The target is a cytidine deaminase from the Terrabacteria group.

Target sequence: MSGHLDEALIAVAQRAREHAYAPYSGYAVGAAVRTRSGRVFTGCNVENASYGATVCAERVALWKAVSEGERDFEAIAVVTLNGGSPCGPCRQVMAEFAPDMRVIIADVHGNARVTTVRELLPDRFKPEDVMGEEM

Starting nanobody, numbered sequentially along its chain: EVQLVESGGGVVQPGGSLRLSCAASGSISNILILYWYRQAAGIERELIATITGGGTASYVDSVKGRFTISRDNSENTMYLQMNSLRAEDTGLYYCAAQKDIYTSGEMYWGQGTLVTVSS

Folding the sequences together gives this model.
């Protein structure tokens, strides 16, 4: 399939991880999302003393892309020390835009696994559950 | 600002080789990703190869093993070595770049160079 493009995306995500602001957990996360057109947007986690204000790397990357007008996403790479899975809110944000997007979960040691947003968040709260009829 | 100019396209027989170049007007050492795309007539442009600022290359399955992306920072140039060319490789080949991870993902595009693989 398209696993060969994943290497560059992981590398970009790993570089983004270097900029994490994680003084409270010490758990640095980097993310890189590739759009259908091939554009890549990056993010890192930005923690806050009020923990509920913390923003995960995945959300930073996706929201940057959306704010630039991108809506179609092919893959996102998430790089952590130990290959941890995206958190619940990040799964919901990914599902909003790209339920079939590939999610590449990697550690800093070159280990990676691939899943999809749909597998990470089955039976998601869907846009159509709240969407009105278009005019 | 980065300006990109492709060269090296031409007409080649099936099984032949071409080397495309993408010359940049600015430094490519701080580029997030460099790209090669191709577009056949009437088809959506497709990404086929990437190389990061750190030198990590990736390819789509249809070109893996036949195409090699590389870069030369001293010449400020990216290359695409295309071997074992097939008729379906015919198209307009574009290089593209995204700068630094702190910026918005703005794409810089070349004008394209035509590759024709004639049977």
């Amino acid at each position: 399939m398209s696993g060969h493009l994943d290497e560059a995306l992981i590398a970009v995500a790993q570089r983004a991880r270097e900029h994490a602001y994680a003084p409270y957990s010490g758990y640095a996360v980097g993310a890189a999302v590739r759009t259908r057109s091939g554009r890549v947007f990056t993010g890192c986690n930005v923690e806050n003393a009020s923990y509920g204000a913390t923003v995960c790397a995945e959300r930073v990357a996706l929201w940057k892309a959306v704010s630039e007008g991108e809506r179609d996403f092919e893959a996102i790479a998430v790089v952590t020390l130990n290959g941890g899975s995206p958190c619940g809110p990040c799964r919901q944000v990914m599902a909003e835009f790209a339920p079939d997007m590939r999610v590449i979960i990697a550690d800093v040691h070159g280990n990676a696994r691939v899943t999809t947003v749909r597998e990470l968040l089955p039976d998601r709260f869907k846009p159509e559950d709240v969407m009105g009829e278009e005019m | 600002e980065v300006q990109l100019v492709e060269s090296g396209g031409g007409v080649v027989q099936p099984g032949g080789s071409l080397r495309l170049s993408c010359a940049a007007s600015g430094s490519i050492s701080n580029i997030l990703i460099l790209y090669w795309y191709r577009q056949a007539a009437g088809i959506e442009r497709e990404l086929i190869a990437t190389i990061t600022g750190g030198g990590t290359a990736s390819y789509v399955d249809s070109v893996k093993g036949r195409f090699t992306i590389s870069r030369d920072n001293s010449e400020n140039t990216m290359y695409l070595q295309m071997n074992s060319l097939r008729a379906e490789d015919t198209g307009l080949y574009y290089c593209a770049a995204q700068k630094d991870i702190y910026t918005s993902g703005e794409m810089y595009w070349g004008q394209g160079t035509l590759v024709t693989v004639s049977s």

Every structure and every effect on binding described here is a computed prediction, not a measurement.

## Round 1: Thr56, Ile101 and Met107

The binder's Thr56 rests on target Glu7 and Ala11, and its Met107 on target Arg39. Its Ile101 packs against target Arg15, Ala16 and Thr42, with a backbone hydrogen bond to Thr42. Are Thr56 to Trp, Ile101 to Asn and Met107 to Glu together likely to strengthen binding?

No, they are predicted to weaken it. No reliable pose emerges to show which mutation is responsible. The starting design remains the template, the best design so far.

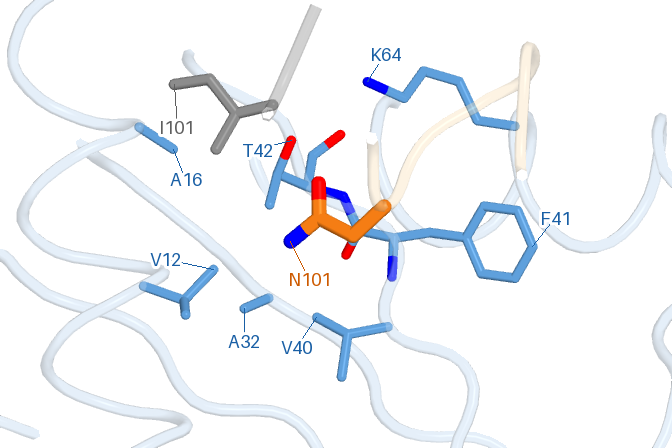
Ile101 to Asn is overlaid on the earlier pose, with the old side chain gray, the new one orange and target residues, including Ala16 and Thr42, blue. Throughout, dashed lines are the polar contacts of just the one model drawn; a bond that most other predictions lack is treated as absent in the text.

## Round 2: Leu32

The binder's Leu32, in CDR1, lies against target Val12. Would Leu32 to Ile count as affinity-maturing?

No, predicted affinity erodes, and the binder's placement becomes uncertain. Both side chains are hydrophobic and equal in size, so shape may matter: isoleucine branches closer to the backbone.

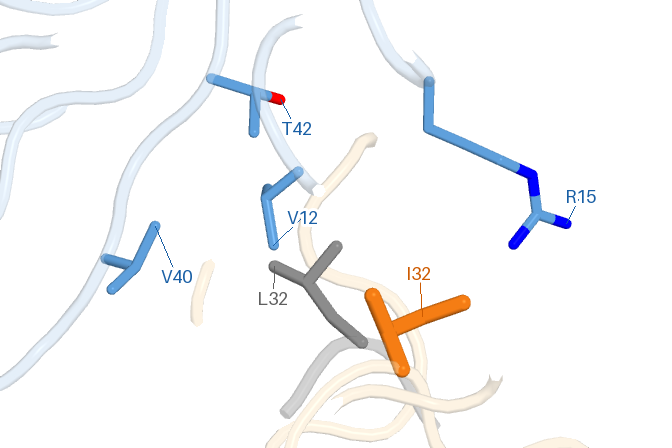
Leu32 to Ile is shown beside target Val12 and Val40.

## Round 3: Tyr35, Ser58 and Glu106

The binder's Tyr35 hydrogen-bonds to the backbone of target Gly38, and its Glu106 grazes target Arg39. Its Ser58 touches target Leu5 and hydrogen-bonds to Glu7 and the Ala8 backbone. Is binding better after Tyr35 to Arg, Ser58 to Gly and Glu106 to Arg?

No, it is predicted to be worse, with no dependable pose. Glycine lacks serine's hydroxyl, and two new positive charges may sit poorly near target Arg39.

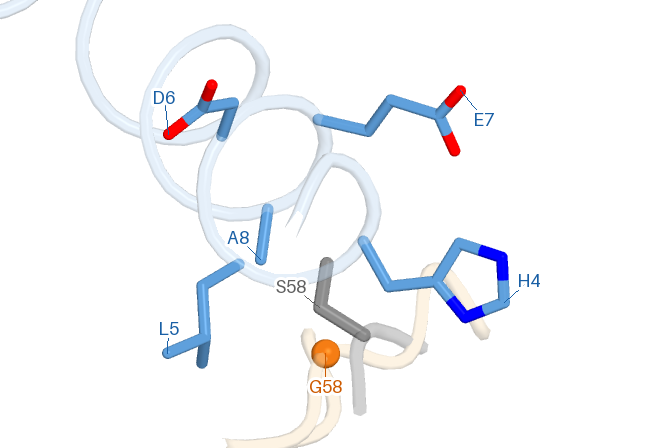
Ser58 to Gly is shown with target Leu5, Glu7 and Ala8.

## Round 4: Ser58, Gln98 and Tyr102

While the binder's Ser58 bonds to target Glu7, its Gln98 packs against target Val40 and bonds to that residue's backbone. Its Tyr102 touches and hydrogen-bonds to target His19. Are Ser58 to Asp, Gln98 to Phe and Tyr102 to Phe predicted to strengthen or weaken binding?

They are predicted to weaken it. The new contacts are unresolved, but aspartate could repel target Glu7, and neither phenylalanine keeps its predecessor's polar group.

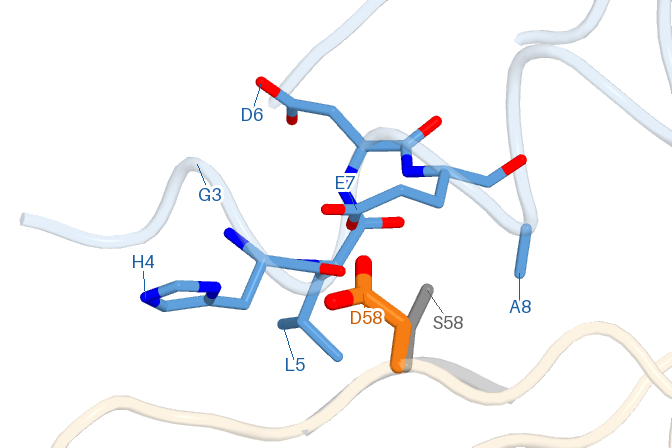
Ser58 to Asp is overlaid on the earlier pose near target Leu5 and Glu7.

## Round 5: Ile101

In CDR3, the binder's Ile101 sits against target Arg15, Ala16 and Thr42. Is Ile101 to Asp likely to strengthen binding?

Yes, predicted binding improves, and this variant becomes the template. Asp101 holds no steady contact, but binder Leu32 now reaches target Val40, and binder Ser58 bonds to the backbone of target Glu7. The benefit may come from how the whole binder settles.

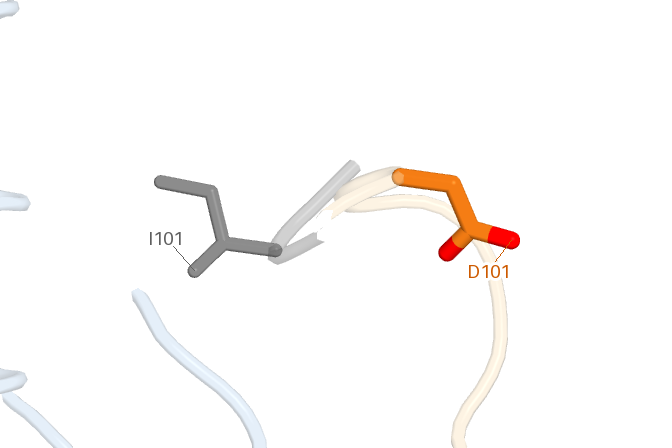
Ile101 to Asp is shown with the old binder overlaid on the new pose and no target residue close enough to draw.

## Round 6: Leu32

The binder's Leu32 now touches both Val12 and Val40 of the target. Would Leu32 to Gln mature affinity?

No, computed affinity falls, and the binder cannot be placed with confidence. A polar amide is probably a poor partner for two valines.

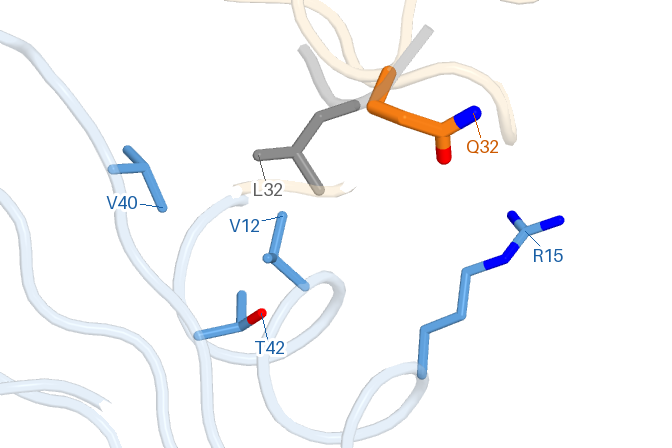
Leu32 to Gln is shown near target Val12 and Val40.

## Round 7: Tyr35 and Ser104

The binder's Tyr35 bonds to the backbone of target Gly38, while its Ser104 only brushes target Phe41 and Glu68. Is modelled binding better after Tyr35 to Leu and Ser104 to Gly, or not?

Better, yes, and both mutations enter the template. Leu35 loses the hydrogen bond and Gly104 only skims target Arg39 and Phe41, but binder Gln98 gains packing against Arg39. Glycine may let CDR3 settle more comfortably, though neither mutation is tested alone.

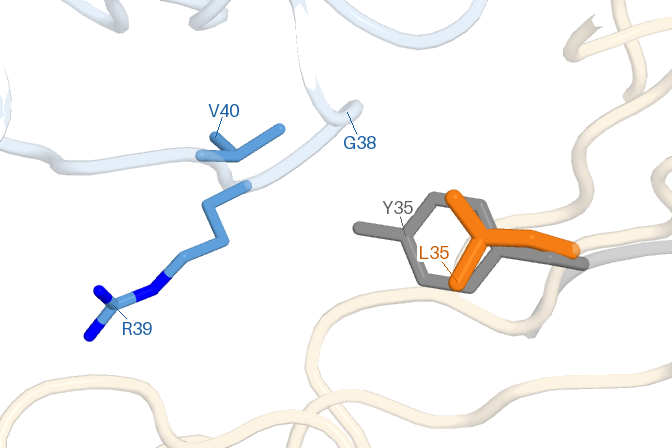
Tyr35 to Leu is shown with target Gly38, Arg39 and Val40.

## Round 8: Gln98 and Gly104

The binder's Gln98 lies on target Arg39 and Val40 and bonds to the Val40 backbone, while its Gly104 makes only glancing contact. Are Gln98 to Thr and Gly104 to Asp predicted to strengthen or weaken binding?

They are predicted to weaken it greatly, leaving no trustworthy pose. Threonine may be too short to reach the target backbone, and aspartate may restrict or crowd the loop.

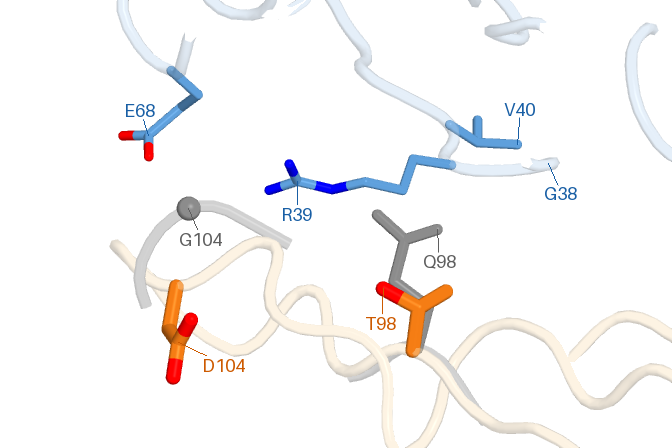
Gln98 to Thr and Gly104 to Asp are overlaid on the earlier pose near target Arg39, Val40 and Glu68.

## Round 9: Leu35 and Gly105

The binder's Leu35 hardly reaches target Gly38, and its Gly105 backbone bonds to target Arg39. Are Leu35 to Tyr and Gly105 to Asn likely to strengthen binding?

No, predicted binding is far weaker. Yet Tyr35 regains its Gly38 bond, and Asn105 keeps the Arg39 bond, adds one to the target's Val40 backbone and packs against Phe41. Binder Ile33 also closes onto target Val12 and Val40. These added contacts do not explain the loss.

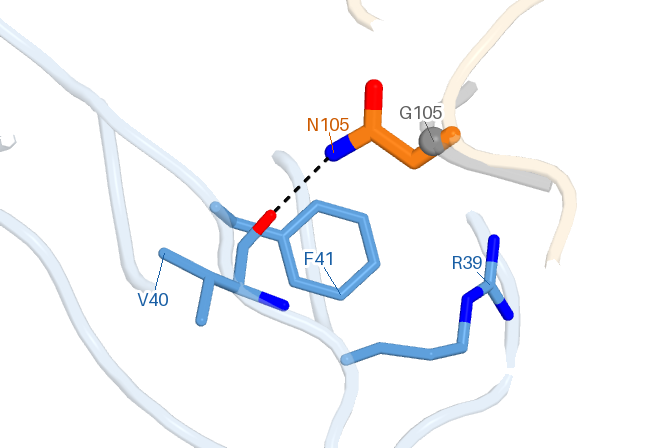
Gly105 to Asn is shown beside target Arg39, Val40 and Phe41.

## Round 10: Thr50 and Ser58

In CDR2, the binder's Thr50 lightly touches target Leu5 and Ala8, and its Ser58 rests on Leu5 while bonding to target Glu7 and Ala8. Would Thr50 to Tyr with Ser58 to Ile be affinity-maturing?

No, predicted affinity drops sharply, and the pose is uncertain. The larger side chains may crowd the start of the target helix, and isoleucine has no hydroxyl to offer.

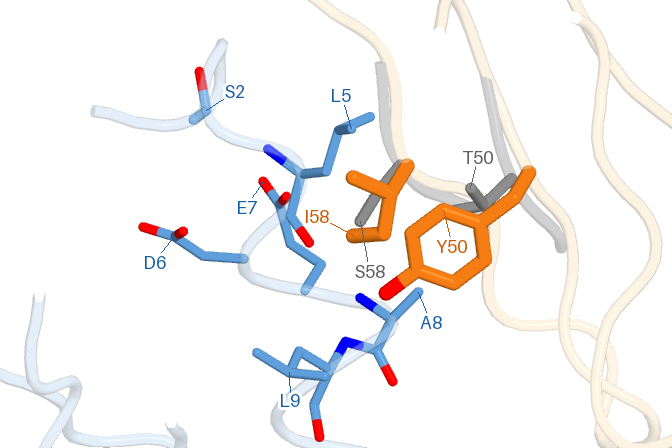
Thr50 to Tyr and Ser58 to Ile are overlaid on the earlier pose near target Leu5, Glu7 and Ala8.

## Round 11: Thr52

The binder's Thr52 sits against target Ala8. Is binding better after Thr52 to Leu, or not?

It is predicted to be much worse, and no convincing pose forms. A close fit against this helical alanine plausibly leaves too little room for leucine.

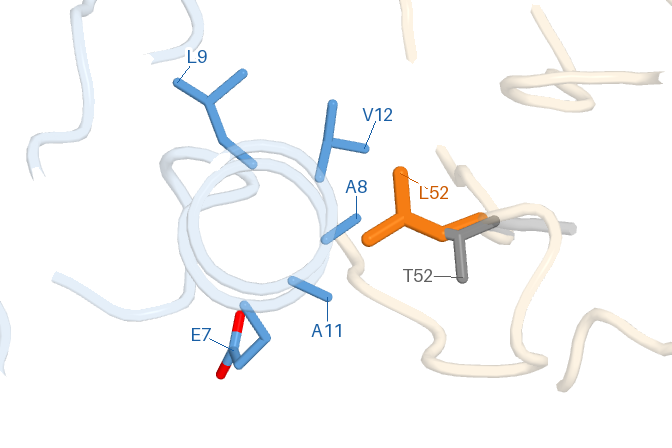
Thr52 to Leu is overlaid on the earlier pose near target Ala8, Ala11 and Val12.

## Round 12: Leu32 and Met107

The binder's Leu32 contacts target Val12 and Val40, and its Met107 lies against target Arg39. Are Leu32 to Met and Met107 to Trp predicted to strengthen or weaken binding?

The prediction is much weaker binding, without a reliable structure. Methionine may fit the valines less well, or tryptophan may be too bulky beside Arg39.

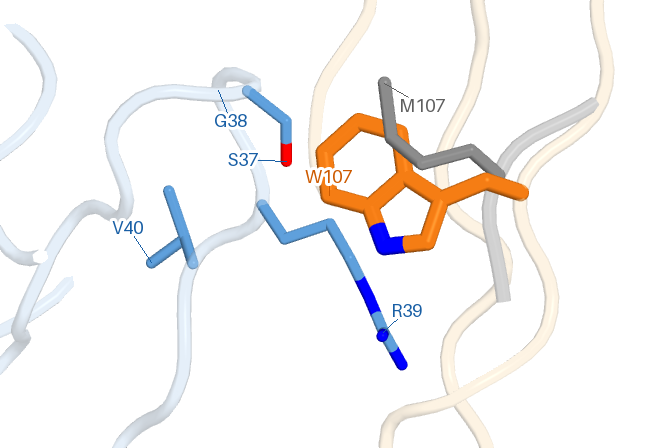
Met107 to Trp is overlaid on the earlier pose near target Gly38 and Arg39.

## Round 13: Ile33, Leu35 and Met107

The binder's Ile33 only grazes target Ala8 and Val40, its Leu35 brushes target Gly38, and its Met107 rests on target Arg39. Are Ile33 to Leu, Leu35 to Tyr and Met107 to Ile likely to strengthen binding?

Yes, they are predicted to, and all three join the template. Leu33 packs against target Val12 and Val40, Tyr35 bonds to the Gly38 backbone, and Ile107 covers Gly38 and Arg39. Binder Asp101 now engages target Phe41, Thr42 and Lys64. A better fit along the target strand seems likely, but no single mutation can take the credit.

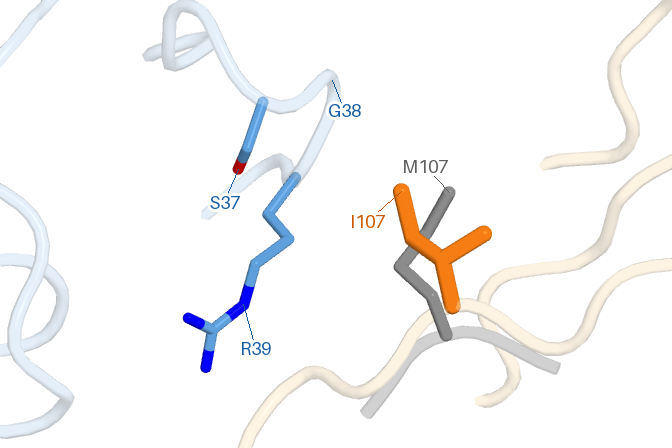
Met107 to Ile is shown with target Ser37, Gly38 and Arg39.

## Round 14: Thr50 and Asp101

The binder's Thr50 skims target Leu5 and Ala8. Its Asp101 packs against target Phe41, bonds to the side chain and backbone of Thr42, and forms a salt bridge with target Lys64. Would Thr50 to Ile with Asp101 to Asn mature affinity?

No, modelled affinity declines. Ile50 packs against Leu5 and Ala8, binder Asp61 meets target Gly3, and binder Asp100 pairs with target Arg15, but Asn101 keeps no stable contact. That loss may outweigh the gains.

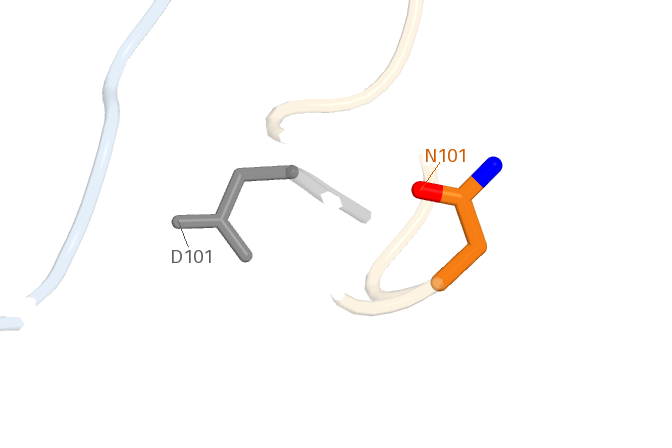
Asp101 to Asn is shown with the old binder overlaid on the new pose and no target residue near enough to draw.

## Round 15: Asp101

The template's Asp101 still holds target Phe41, Thr42 and Lys64. Is binding better after Asp101 to Tyr?

No, it is computed to be far worse. Tyr101 merely brushes Thr42 and Lys64, and the hydrogen bonds and salt bridge are gone. The site appears to prefer a small acid to a large neutral ring.

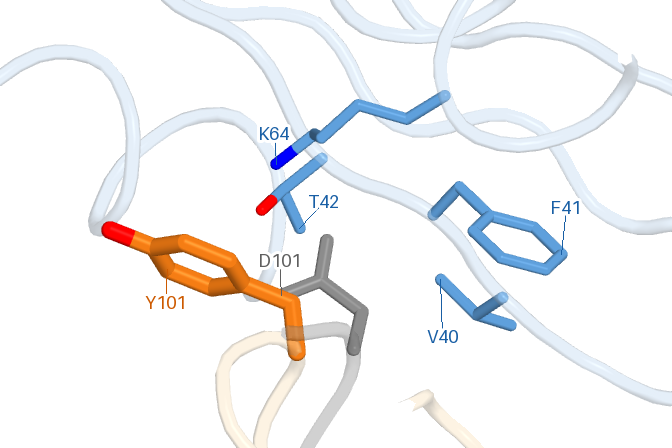
Asp101 to Tyr is shown near target Phe41, Thr42 and Lys64.

## Round 16: Tyr35, Tyr59 and Asp101

The binder's Tyr35 bonds to target Gly38, its Tyr59 grazes target Gly3 and Leu5, and its Asp101 engages target Phe41, Thr42 and Lys64. Are Tyr35 to Trp, Tyr59 to Met and Asp101 to Glu predicted to strengthen or weaken binding?

They are predicted to weaken it greatly. Glu101 keeps aspartate's contacts, Met59 skims Leu5, and binder Ser58 gains bonds to target Glu7. However, Trp35 touches Gly38 without a hydrogen bond, and binder Leu33 loses target Val12. A disturbed CDR1 may be the cause, though the mutations cannot be separated.

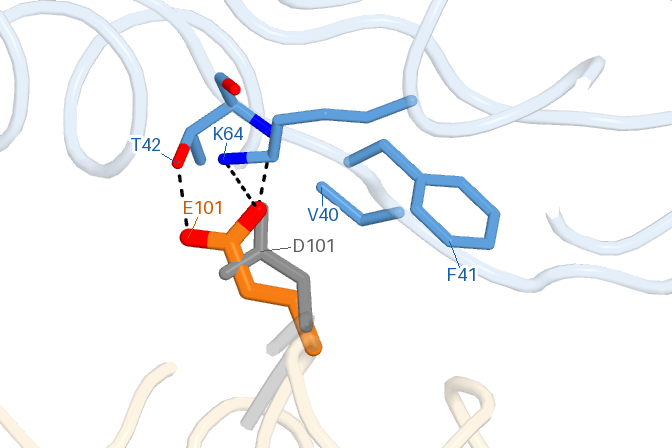
Asp101 to Glu is shown beside target Phe41, Thr42 and Lys64.

## What the predictions favor

The best design is the round 13 template, which differs from the start by Ile33 to Leu, Ile101 to Asp, Ser104 to Gly and Met107 to Ile. Its predicted binding is far better than the start's, with moderate confidence in the interface.

Its sequence is: EVQLVESGGGVVQPGGSLRLSCAASGSISNILLLYWYRQAAGIERELIATITGGGTASYVDSVKGRFTISRDNSENTMYLQMNSLRAEDTGLYYCAAQKDDYTGGEIYWGQGTLVTVSS

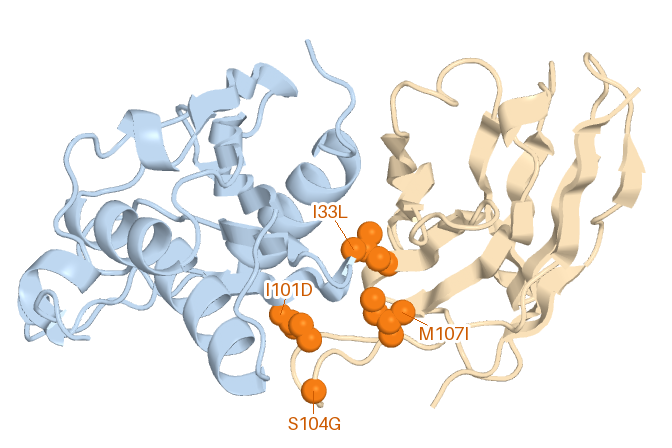
The final complex shows the target in pale blue and the binder in pale orange, with side chains that differ from the start as orange spheres.

The predictions favor hydrophobic packing on target Val12 and Val40, supplied by binder Leu32 and Leu33. Against the target's Leu5 to Ala11 stretch, they favor the binder's compact Thr52, Thr56 and Ser58. Binder framework residues assist, with Leu47 and Val60 on target Leu5 and the binder's own Lys64 paired with target Glu7.

Along target Gly38 to Thr42, the favored binder hydrogen-bonds through Tyr35, Gln98 and the backbones of Gly104 and Gly105, and packs with Ile107. Leucine also appears tolerable at binder position 35. Position 101 does best with aspartate, which can reach target Thr42 and Lys64.

Single mutations in the binder argue against Ile or Gln at 32, Leu at 52 and Tyr at 101. Combined mutations warn, less firmly, against replacing Ser58, Gln98 or Gly105, and against Trp at 35, 56 or 107.